The binder covers a mostly helical surface of a tetratricopeptide (TPR) repeat protein from Thermonema, where hydrophobic side chains lie among charged residues and loops.

Target: MHDERIRKLEEMLQVSPDDPFLYYALAMEYYEAMPEKALQYLEHLQQNFPDYAPTYYPLAHLHWNMGQPARARAAFEQGIEICRRVGENKLLTELQTAFRSFLLEEE

Starting antibody Fv: VH: EVQLVESGGGLVQPGGSLRLSCAASGFTFSYYSMHWVRQATGKGLEWVSGIIGTSTTLYPDSVKGRFTISRENAKNSLYLQMNSLRAGDTAVYYCARDRFYGSNFYFIMDVWGQGTTVTVSS VL: DIQMTQSPSTLSASVGDRVTITCRASQSISDELAWYQQKPGKAPKLLIYKASNLQSGVPSRFSGSGSGTEFTLTISSLQPDDFATYYCKQNYKAYTFGQGTKVEIK

Predicted starting complex, target first:
Amino acid sequence: MHDERIRKLEEMLQVSPDDPFLYYALAMEYYEAMPEKALQYLEHLQQNFPDYAPTYYPLAHLHWNMGQPARARAAFEQGIEICRRVGENKLLTELQTAFRSFLLEEE
Amino acid sequence: EVQLVESGGGLVQPGGSLRLSCAASGFTFSYYSMHWVRQATGKGLEWVSGIIGTSTTLYPDSVKGRFTISRENAKNSLYLQMNSLRAGDTAVYYCARDRFYGSNFYFIMDVWGQGTTVTVSS
Amino acid sequence: DIQMTQSPSTLSASVGDRVTITCRASQSISDELAWYQQKPGKAPKLLIYKASNLQSGVPSRFSGSGSGTEFTLTISSLQPDDFATYYCKQNYKAYTFGQGTKVEIK
């Protein structure tokens, strides 16, 4: 976790609160050290910027790692649907591969 | 297949202006932060501008007030408007893509163009 | 501004040699350090990020270490493809590159 970068990203967010990249970047900074905070930013993206396709891979994996498989499944399914709709074929392939692994583990 | 192609370089007199372009392909351009880095002949690399997300711009003191970075996501294009050019601005100018996928980072320039040459000479 | 100082500026080596390049930051940058390789007339290529992580597709003979102010790039057994100039870059506060280290044939 990089305190100086987080502070600068938070400053940028105050100036540009409608930029989904900044929420995503903050989520990634918190991802390993403070996963609950990362989840808050990713859920904000899911709710307010649902077509921001990068959200869904880390969102699904956080829910899965935190023992929330129903929410992880929903995030995978939503991410796949969004990627198809907006034409994000690379992210779609990555999500489908990860979702297949998720389903095998949850049997 | 990820590619960045710079253009717009040329010969310009001191005090002049020039606009560089970078055409991106093979990835979803709007998801990436982008940068310009320059290199004078026989010298090292120098970062000269970045655009973080959609609209947040960064500059070192050496170019602040003279250079303006911008992007057009609909055209997959990055721009550098250079004003009040000096002999010290002579360099090859590269555009570079910031890596941001995964859990690790977003300030790592993982893909670079081949560069466009700017010569400032009287 | 964070200054990055590389040593040596030039290094002569033979194929098979172990090569070590050092990068020093003027203040602590944690692990926010990347290494790039550049060959004449070509754009730089990312080798190492976050001090020690190998970029995909980079041969395992390359490794990075360090944190804070002192960083090292190591090539365990130099190959003909490795004769190039190497740059460190900090991304802790804006971006600053080192002045470069040219690795030449002995």

Numbering is sequential along each chain. Structures and binding changes alike come from computed predictions for each mutant, not from measurements.

## Mutant 1

Problem: Is changing light-chain tyrosine 92 to isoleucine favourable or unfavourable for binding?

Solution: Unfavourable, the prediction says. This CDR-L3 residue trades packing on target His2 for Glu4. Light-chain Glu32 gains packing on target Arg5, apparently too little compensation, and the starting design stays.

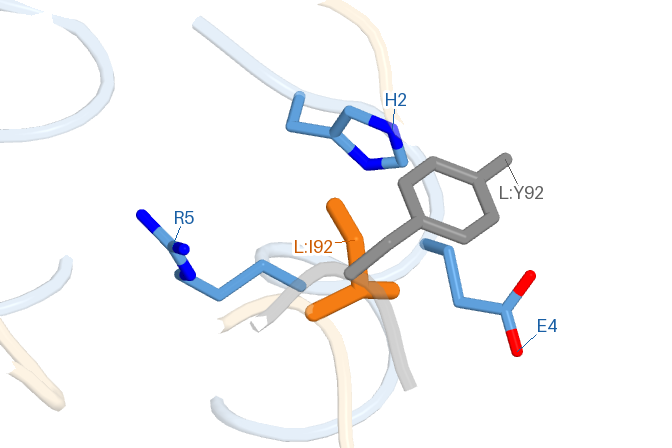
Light-chain tyrosine 92 (gray) to isoleucine (orange), with target His2, Glu4 and Arg5 (blue). Throughout, dashed lines are the polar contacts of just the one model drawn; only those that persist from model to model count as bonds in the text.

## Mutant 2

Problem: Where does changing heavy-chain threonine 54 to serine and glycine 102 to glutamate leave binding, relative to the best design so far?

Solution: Ahead, as modelled, and both edits carry forward. Ser54 in CDR-H2 keeps the hydrogen bonds to target Asp19. In CDR-H3, glycine only grazes target Tyr24 and Met28, whereas glutamate forms a salt bridge with Lys90. Neither edit can be credited alone.

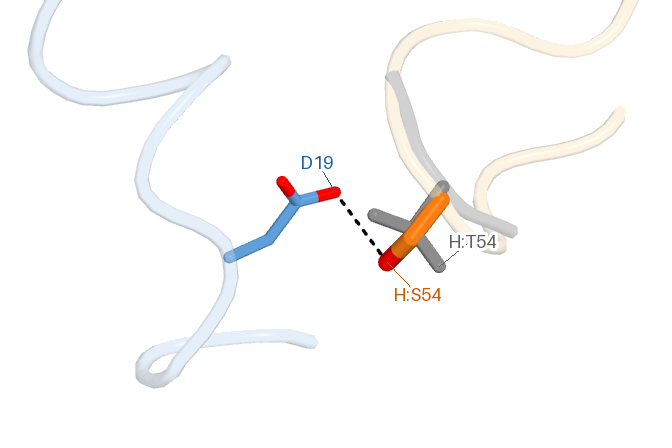
Heavy-chain threonine 54 to serine, with target Asp19.

## Mutant 3

Problem: Does changing heavy-chain tyrosine 106 to asparagine compromise binding?

Solution: No, it strengthens predicted binding and is kept. The CDR-H3 tyrosine rests against target Met28 and Glu29, while asparagine packs against target Arg5 and hydrogen-bonds to Arg5 and Glu29. An amide both donates and accepts hydrogen bonds, which probably suits these opposite charges. The gain comes despite heavy-chain Glu102 losing its salt bridge.

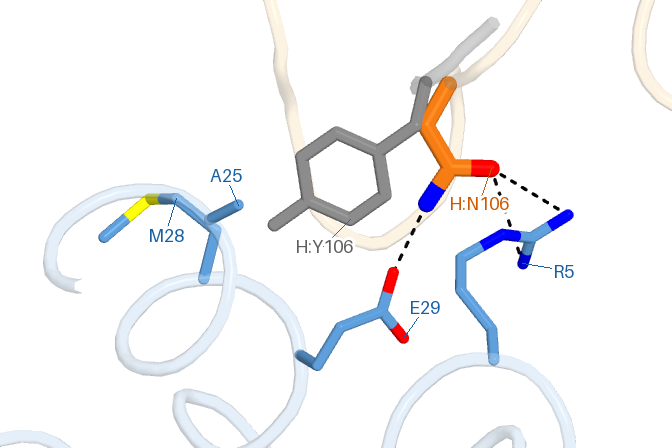
Heavy-chain tyrosine 106 to asparagine, with target Arg5, Met28 and Glu29.

## Mutant 4

Problem: Does changing heavy-chain threonine 56 to phenylalanine damage the interface?

Solution: Yes, predicted binding suffers, so threonine stays. This CDR-H2 position keeps its contact with target Met12 and adds Val15, Ser16 and Leu22. Elsewhere, heavy-chain Tyr31 gains target Ala53, but heavy-chain Tyr101 loses target Tyr24. The bulky ring may shift the fit.

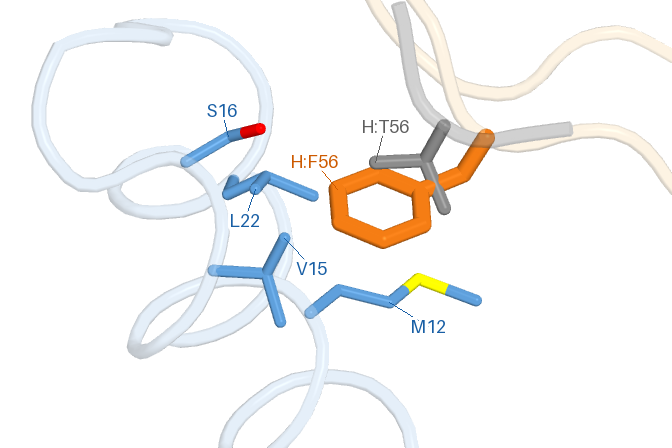
Heavy-chain threonine 56 to phenylalanine, with target Met12, Val15, Ser16 and Leu22.

## Mutant 5

Problem: Does changing heavy-chain serine 33 to lysine reduce the binder's hold?

Solution: Yes, the predicted hold falls sharply, and serine stays. This CDR-H1 serine just brushes target Phe21, and with lysine the binder cannot be placed reliably. A long, charged side chain probably fits poorly beside that hydrophobic ring.

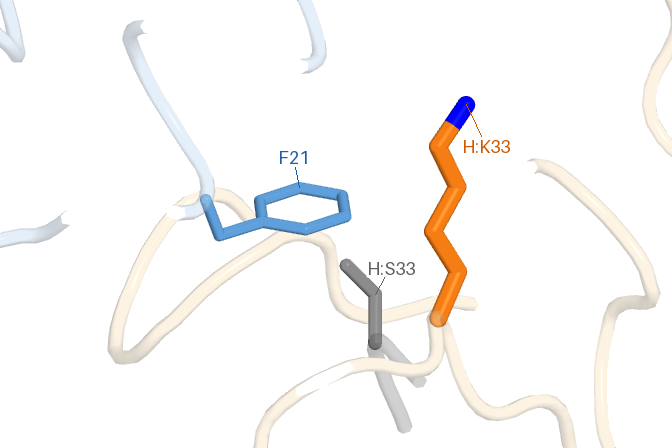
Heavy-chain serine 33 to lysine, with target Phe21.

## Mutant 6

Problem: What does changing heavy-chain tyrosine 31 to isoleucine do to the strength of the complex?

Solution: It greatly weakens the modelled complex and is discarded. The CDR-H1 tyrosine lies against target Tyr52, Pro54 and Glu88, while isoleucine keeps only Pro54. A short, branched side chain seems unable to span this patch.

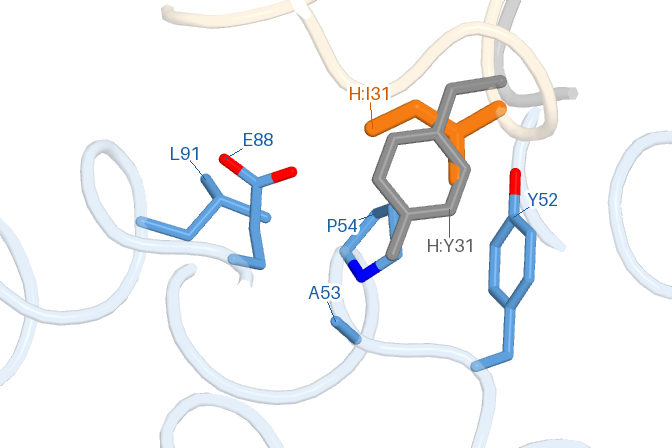
Heavy-chain tyrosine 31 to isoleucine, with target Tyr52, Pro54 and Glu88.

## Mutant 7

Problem: Is changing heavy-chain threonine 56 to valine and phenylalanine 107 to glutamate favourable or unfavourable?

Solution: Neither; the prediction looks neutral, and the edits are not kept. Valine, similar to threonine in size, still touches target Met12. Glu107 in CDR-H3 retains packing on target Arg5 and adds a salt bridge, but light-chain Asn91 loses its backbone hydrogen bond to that arginine. Gain and loss may cancel.

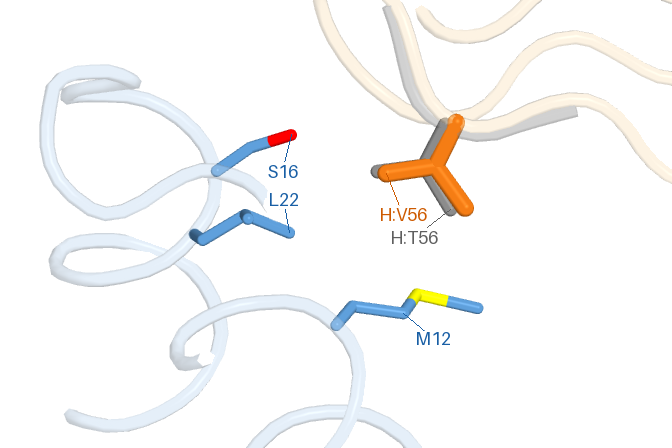
Heavy-chain threonine 56 to valine, with target Met12, Ser16 and Leu22.

## Mutant 8

Problem: Where does changing heavy-chain asparagine 106 to tyrosine and light-chain lysine 93 to arginine leave binding, relative to the best design so far?

Solution: Behind, as computed, so both are dropped. In CDR-L3, arginine turns a glancing contact with target Glu4 into packing and a salt bridge. Tyr106, however, gives up the hydrogen bonds to target Arg5 and Glu29 and hardly reaches Arg5. Mutant 3 suggests this reversal is the likelier cause.

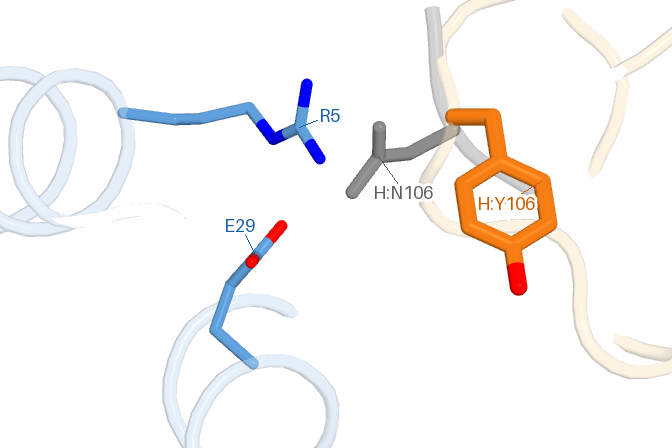
Heavy-chain asparagine 106 to tyrosine, with target Arg5 and Glu29.

## Mutant 9

Problem: Does changing heavy-chain threonine 56 to phenylalanine and tyrosine 101 to phenylalanine compromise binding?

Solution: Yes, predicted binding is compromised, and neither edit is kept. Tyr101 in CDR-H3 packs against target Phe21, Tyr24, Ala25, Met28 and Glu29, hydrogen-bonding to the last, while Phe101 merely skims Tyr24. Phe56 touches target Lys8 as well as Met12, and heavy-chain Tyr31 gains target Ala53. Either edit could contribute to the loss.

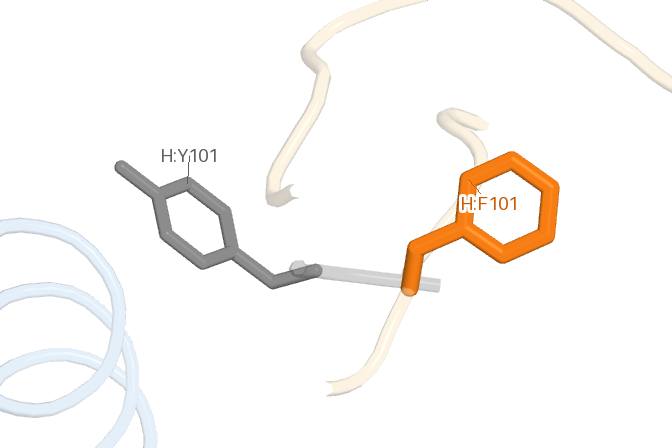
Heavy-chain tyrosine 101 to phenylalanine, with the old binder overlaid on the new pose and no target residue near enough to draw.

## Mutant 10

Problem: Does changing heavy-chain tyrosine 31 to tryptophan and serine 103 to histidine damage the interface?

Solution: Yes, binding is expected to suffer, and both are dropped. Tryptophan keeps tyrosine's partners and adds target Ala53 and Val86. In CDR-H3, histidine swaps faint contact with target Met28 and Glu32 for packing and a hydrogen bond with Tyr57. Heavy-chain Phe107 also gains target Phe21. These added contacts do not explain the result.

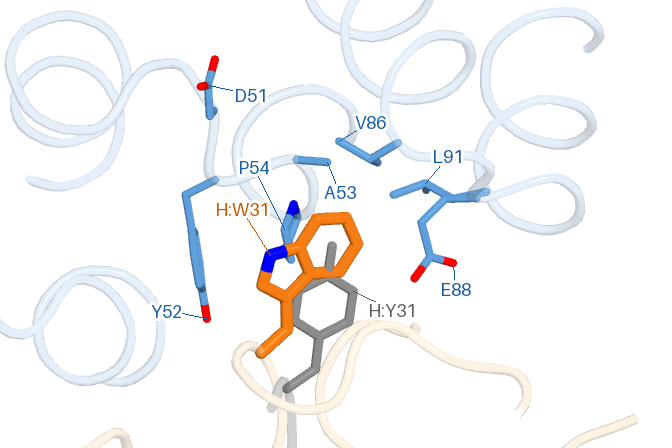
Heavy-chain tyrosine 31 to tryptophan, with target Tyr52, Ala53, Pro54, Val86 and Glu88.

## Mutant 11

Problem: Does changing heavy-chain leucine 58 to arginine reduce the binder's hold?

Solution: Yes, the modelled hold is reduced, so leucine stays. This CDR-H2 leucine sits against target Met12. Arginine loses that hydrophobic contact and brings a positive charge near target Lys8, which probably repels it.

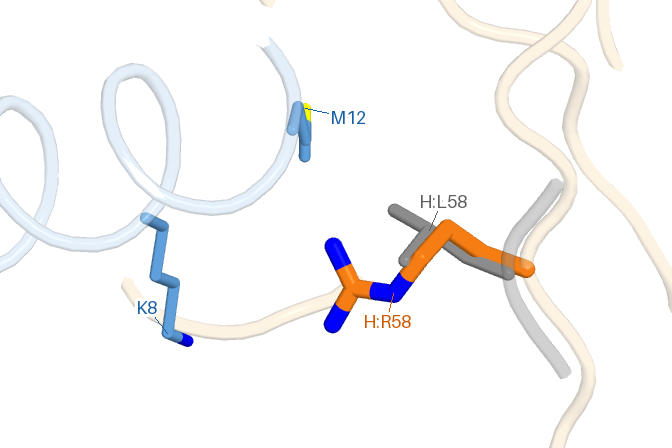
Heavy-chain leucine 58 to arginine, with target Lys8 and Met12.

## Mutant 12

Problem: What does changing heavy-chain tyrosine 101 to valine and light-chain tyrosine 92 to asparagine do to the strength of the complex?

Solution: It greatly weakens the predicted complex, and both tyrosines stay. Val101 loses the target helix from Phe21 to Glu29, and Asn92 loses target His2. Neither makes a lasting contact, perhaps for lack of reach, and their effects cannot be separated.

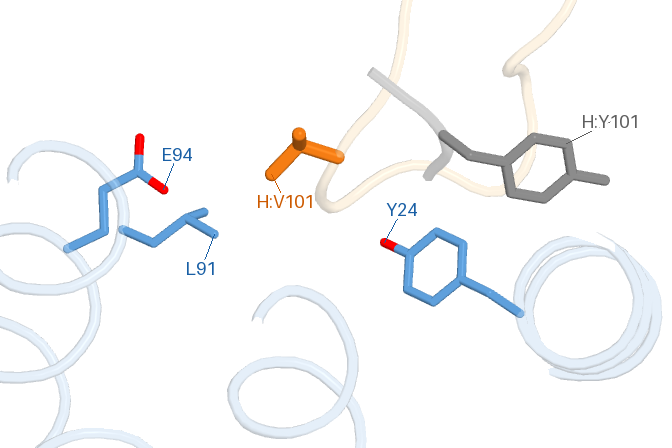
Heavy-chain tyrosine 101 to valine, with the old binder overlaid on the new pose beside target Tyr24, Leu91 and Glu94.

## Mutant 13

Problem: Is changing heavy-chain tyrosine 101 to phenylalanine, on its own, favourable or unfavourable?

Solution: Unfavourable in the prediction, so tyrosine stays. Removing just the hydroxyl costs the hydrogen bond to target Glu29 and shrinks broad packing to a light touch on Tyr24. That bond plausibly anchors the ring against the helix.

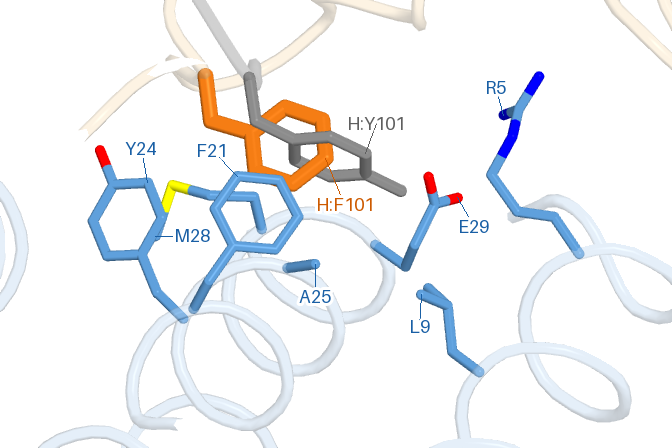
Heavy-chain tyrosine 101 to phenylalanine, with target Phe21, Tyr24, Ala25, Met28 and Glu29.

## Mutant 14

Problem: Where does changing heavy-chain glycine 53 to serine leave binding, relative to the best design so far?

Solution: Far behind, as predicted, and glycine stays. This CDR-H2 glycine only grazes target Asp19 and Phe21, yet serine leaves the binder's placement uncertain. There may be no room for a side chain, or the loop may need glycine's backbone freedom.

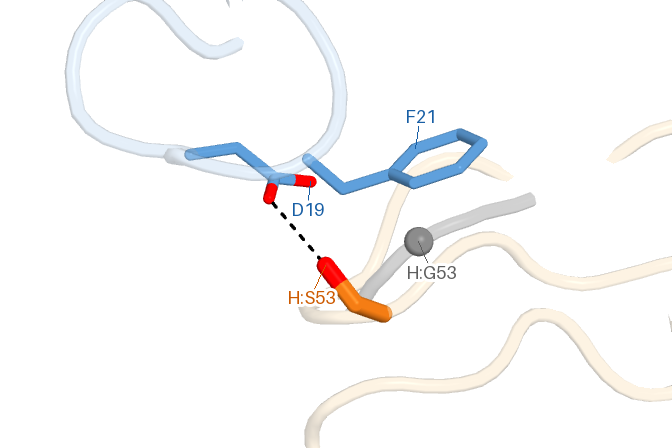
Heavy-chain glycine 53 to serine, with target Asp19 and Phe21.

## Mutant 15

Problem: Does changing heavy-chain threonine 28 to tyrosine compromise binding?

Solution: Yes, computed binding is compromised, so threonine stays. In CDR-H1, threonine packs against and hydrogen-bonds to target Glu88. Tyrosine packs against target Gly87 and Glu88 and bonds to their backbone instead. The contacts give no clear reason for the decline.

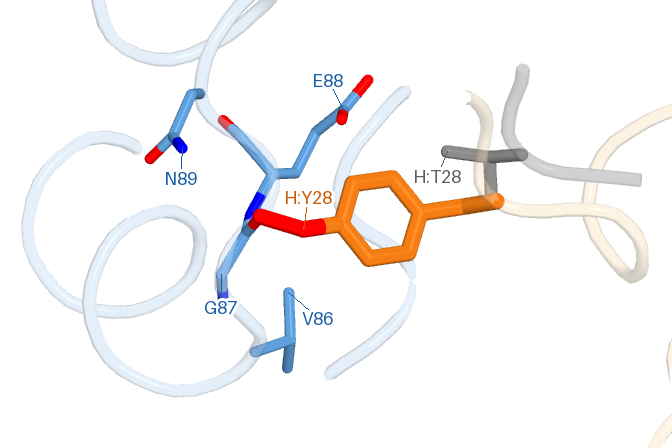
Heavy-chain threonine 28 to tyrosine, with target Gly87 and Glu88.

## Mutant 16

Problem: Does changing heavy-chain isoleucine 52 to phenylalanine damage the interface?

Solution: Yes, predicted binding suffers badly, and the edit is dropped. The CDR-H2 isoleucine nestles against target Met12 and Phe21, while phenylalanine keeps only marginal contact with Phe21. Both side chains are hydrophobic, so shape probably makes the difference.

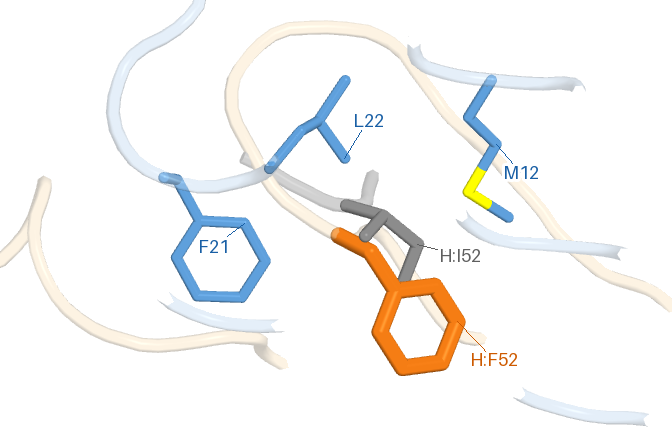
Heavy-chain isoleucine 52 to phenylalanine, with target Met12, Phe21 and Leu22.

## Mutant 17

Problem: Does changing heavy-chain tyrosine 101 to methionine reduce the binder's hold?

Solution: Yes, the expected hold is reduced, and tyrosine stays. Methionine touches target Pro54 instead of the helix from Phe21 to Glu29. Like phenylalanine and valine, it lacks a hydroxyl for Glu29, suggesting that hydrophobicity alone is insufficient here.

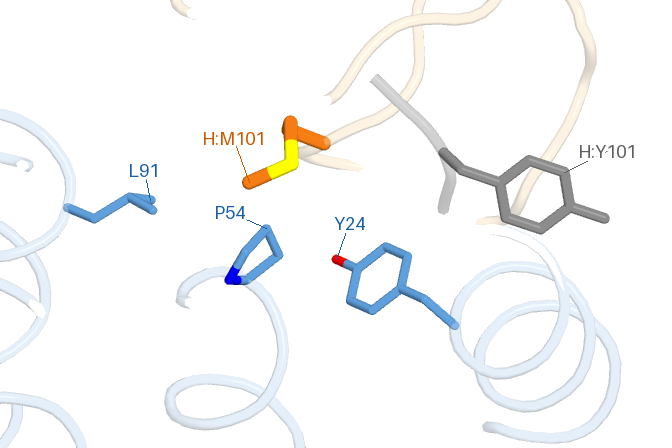
Heavy-chain tyrosine 101 to methionine, with the old binder overlaid on the new pose beside target Tyr24, Pro54 and Leu91.

## The resulting design

The overall best is mutant 3, carrying heavy-chain threonine 54 to serine, glycine 102 to glutamate and tyrosine 106 to asparagine. Its predicted binding is far better than the starting design's, with moderate confidence in the modelled interface.

Final design: VH: EVQLVESGGGLVQPGGSLRLSCAASGFTFSYYSMHWVRQATGKGLEWVSGIIGSSTTLYPDSVKGRFTISRENAKNSLYLQMNSLRAGDTAVYYCARDRFYESNFNFIMDVWGQGTTVTVSS VL: DIQMTQSPSTLSASVGDRVTITCRASQSISDELAWYQQKPGKAPKLLIYKASNLQSGVPSRFSGSGSGTEFTLTISSLQPDDFATYYCKQNYKAYTFGQGTKVEIK

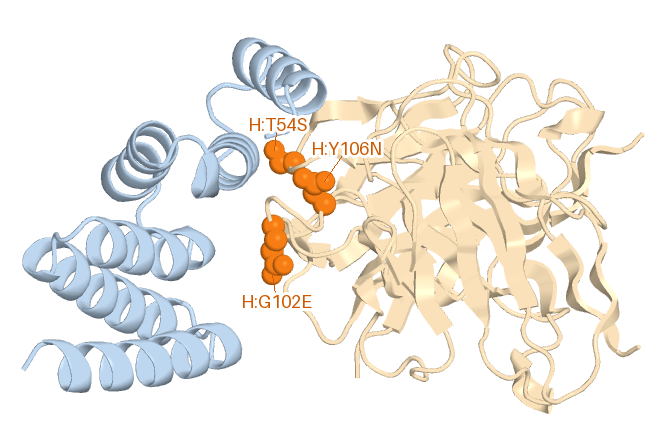
The final complex, with the target pale blue, the binder pale orange and the changed side chains as orange spheres.

The predictions favour an interface carried mainly by the heavy chain. Its Tyr101 supplies a ring and hydroxyl for the target helix bearing Glu29, and its Asn106 supplies an amide linking target Arg5 and Glu29. Heavy-chain Tyr31 spans target Tyr52, Pro54 and Glu88, while light-chain Tyr92 covers target His2. Target Met12 suits aliphatic heavy-chain Ile52 and Leu58, with a compact residue at 56. Target Glu88 and Asp19 take hydrogen bonds from small hydroxyl residues at heavy-chain 28 and 54, respectively.

The predictions argue against enlarging heavy-chain Ser33 or Gly53 beside target Phe21, placing phenylalanine at heavy-chain 52 or 56, and bringing positive charge near target Lys8. They favour matching shape and well-placed hydrogen bonds over simply adding contacts.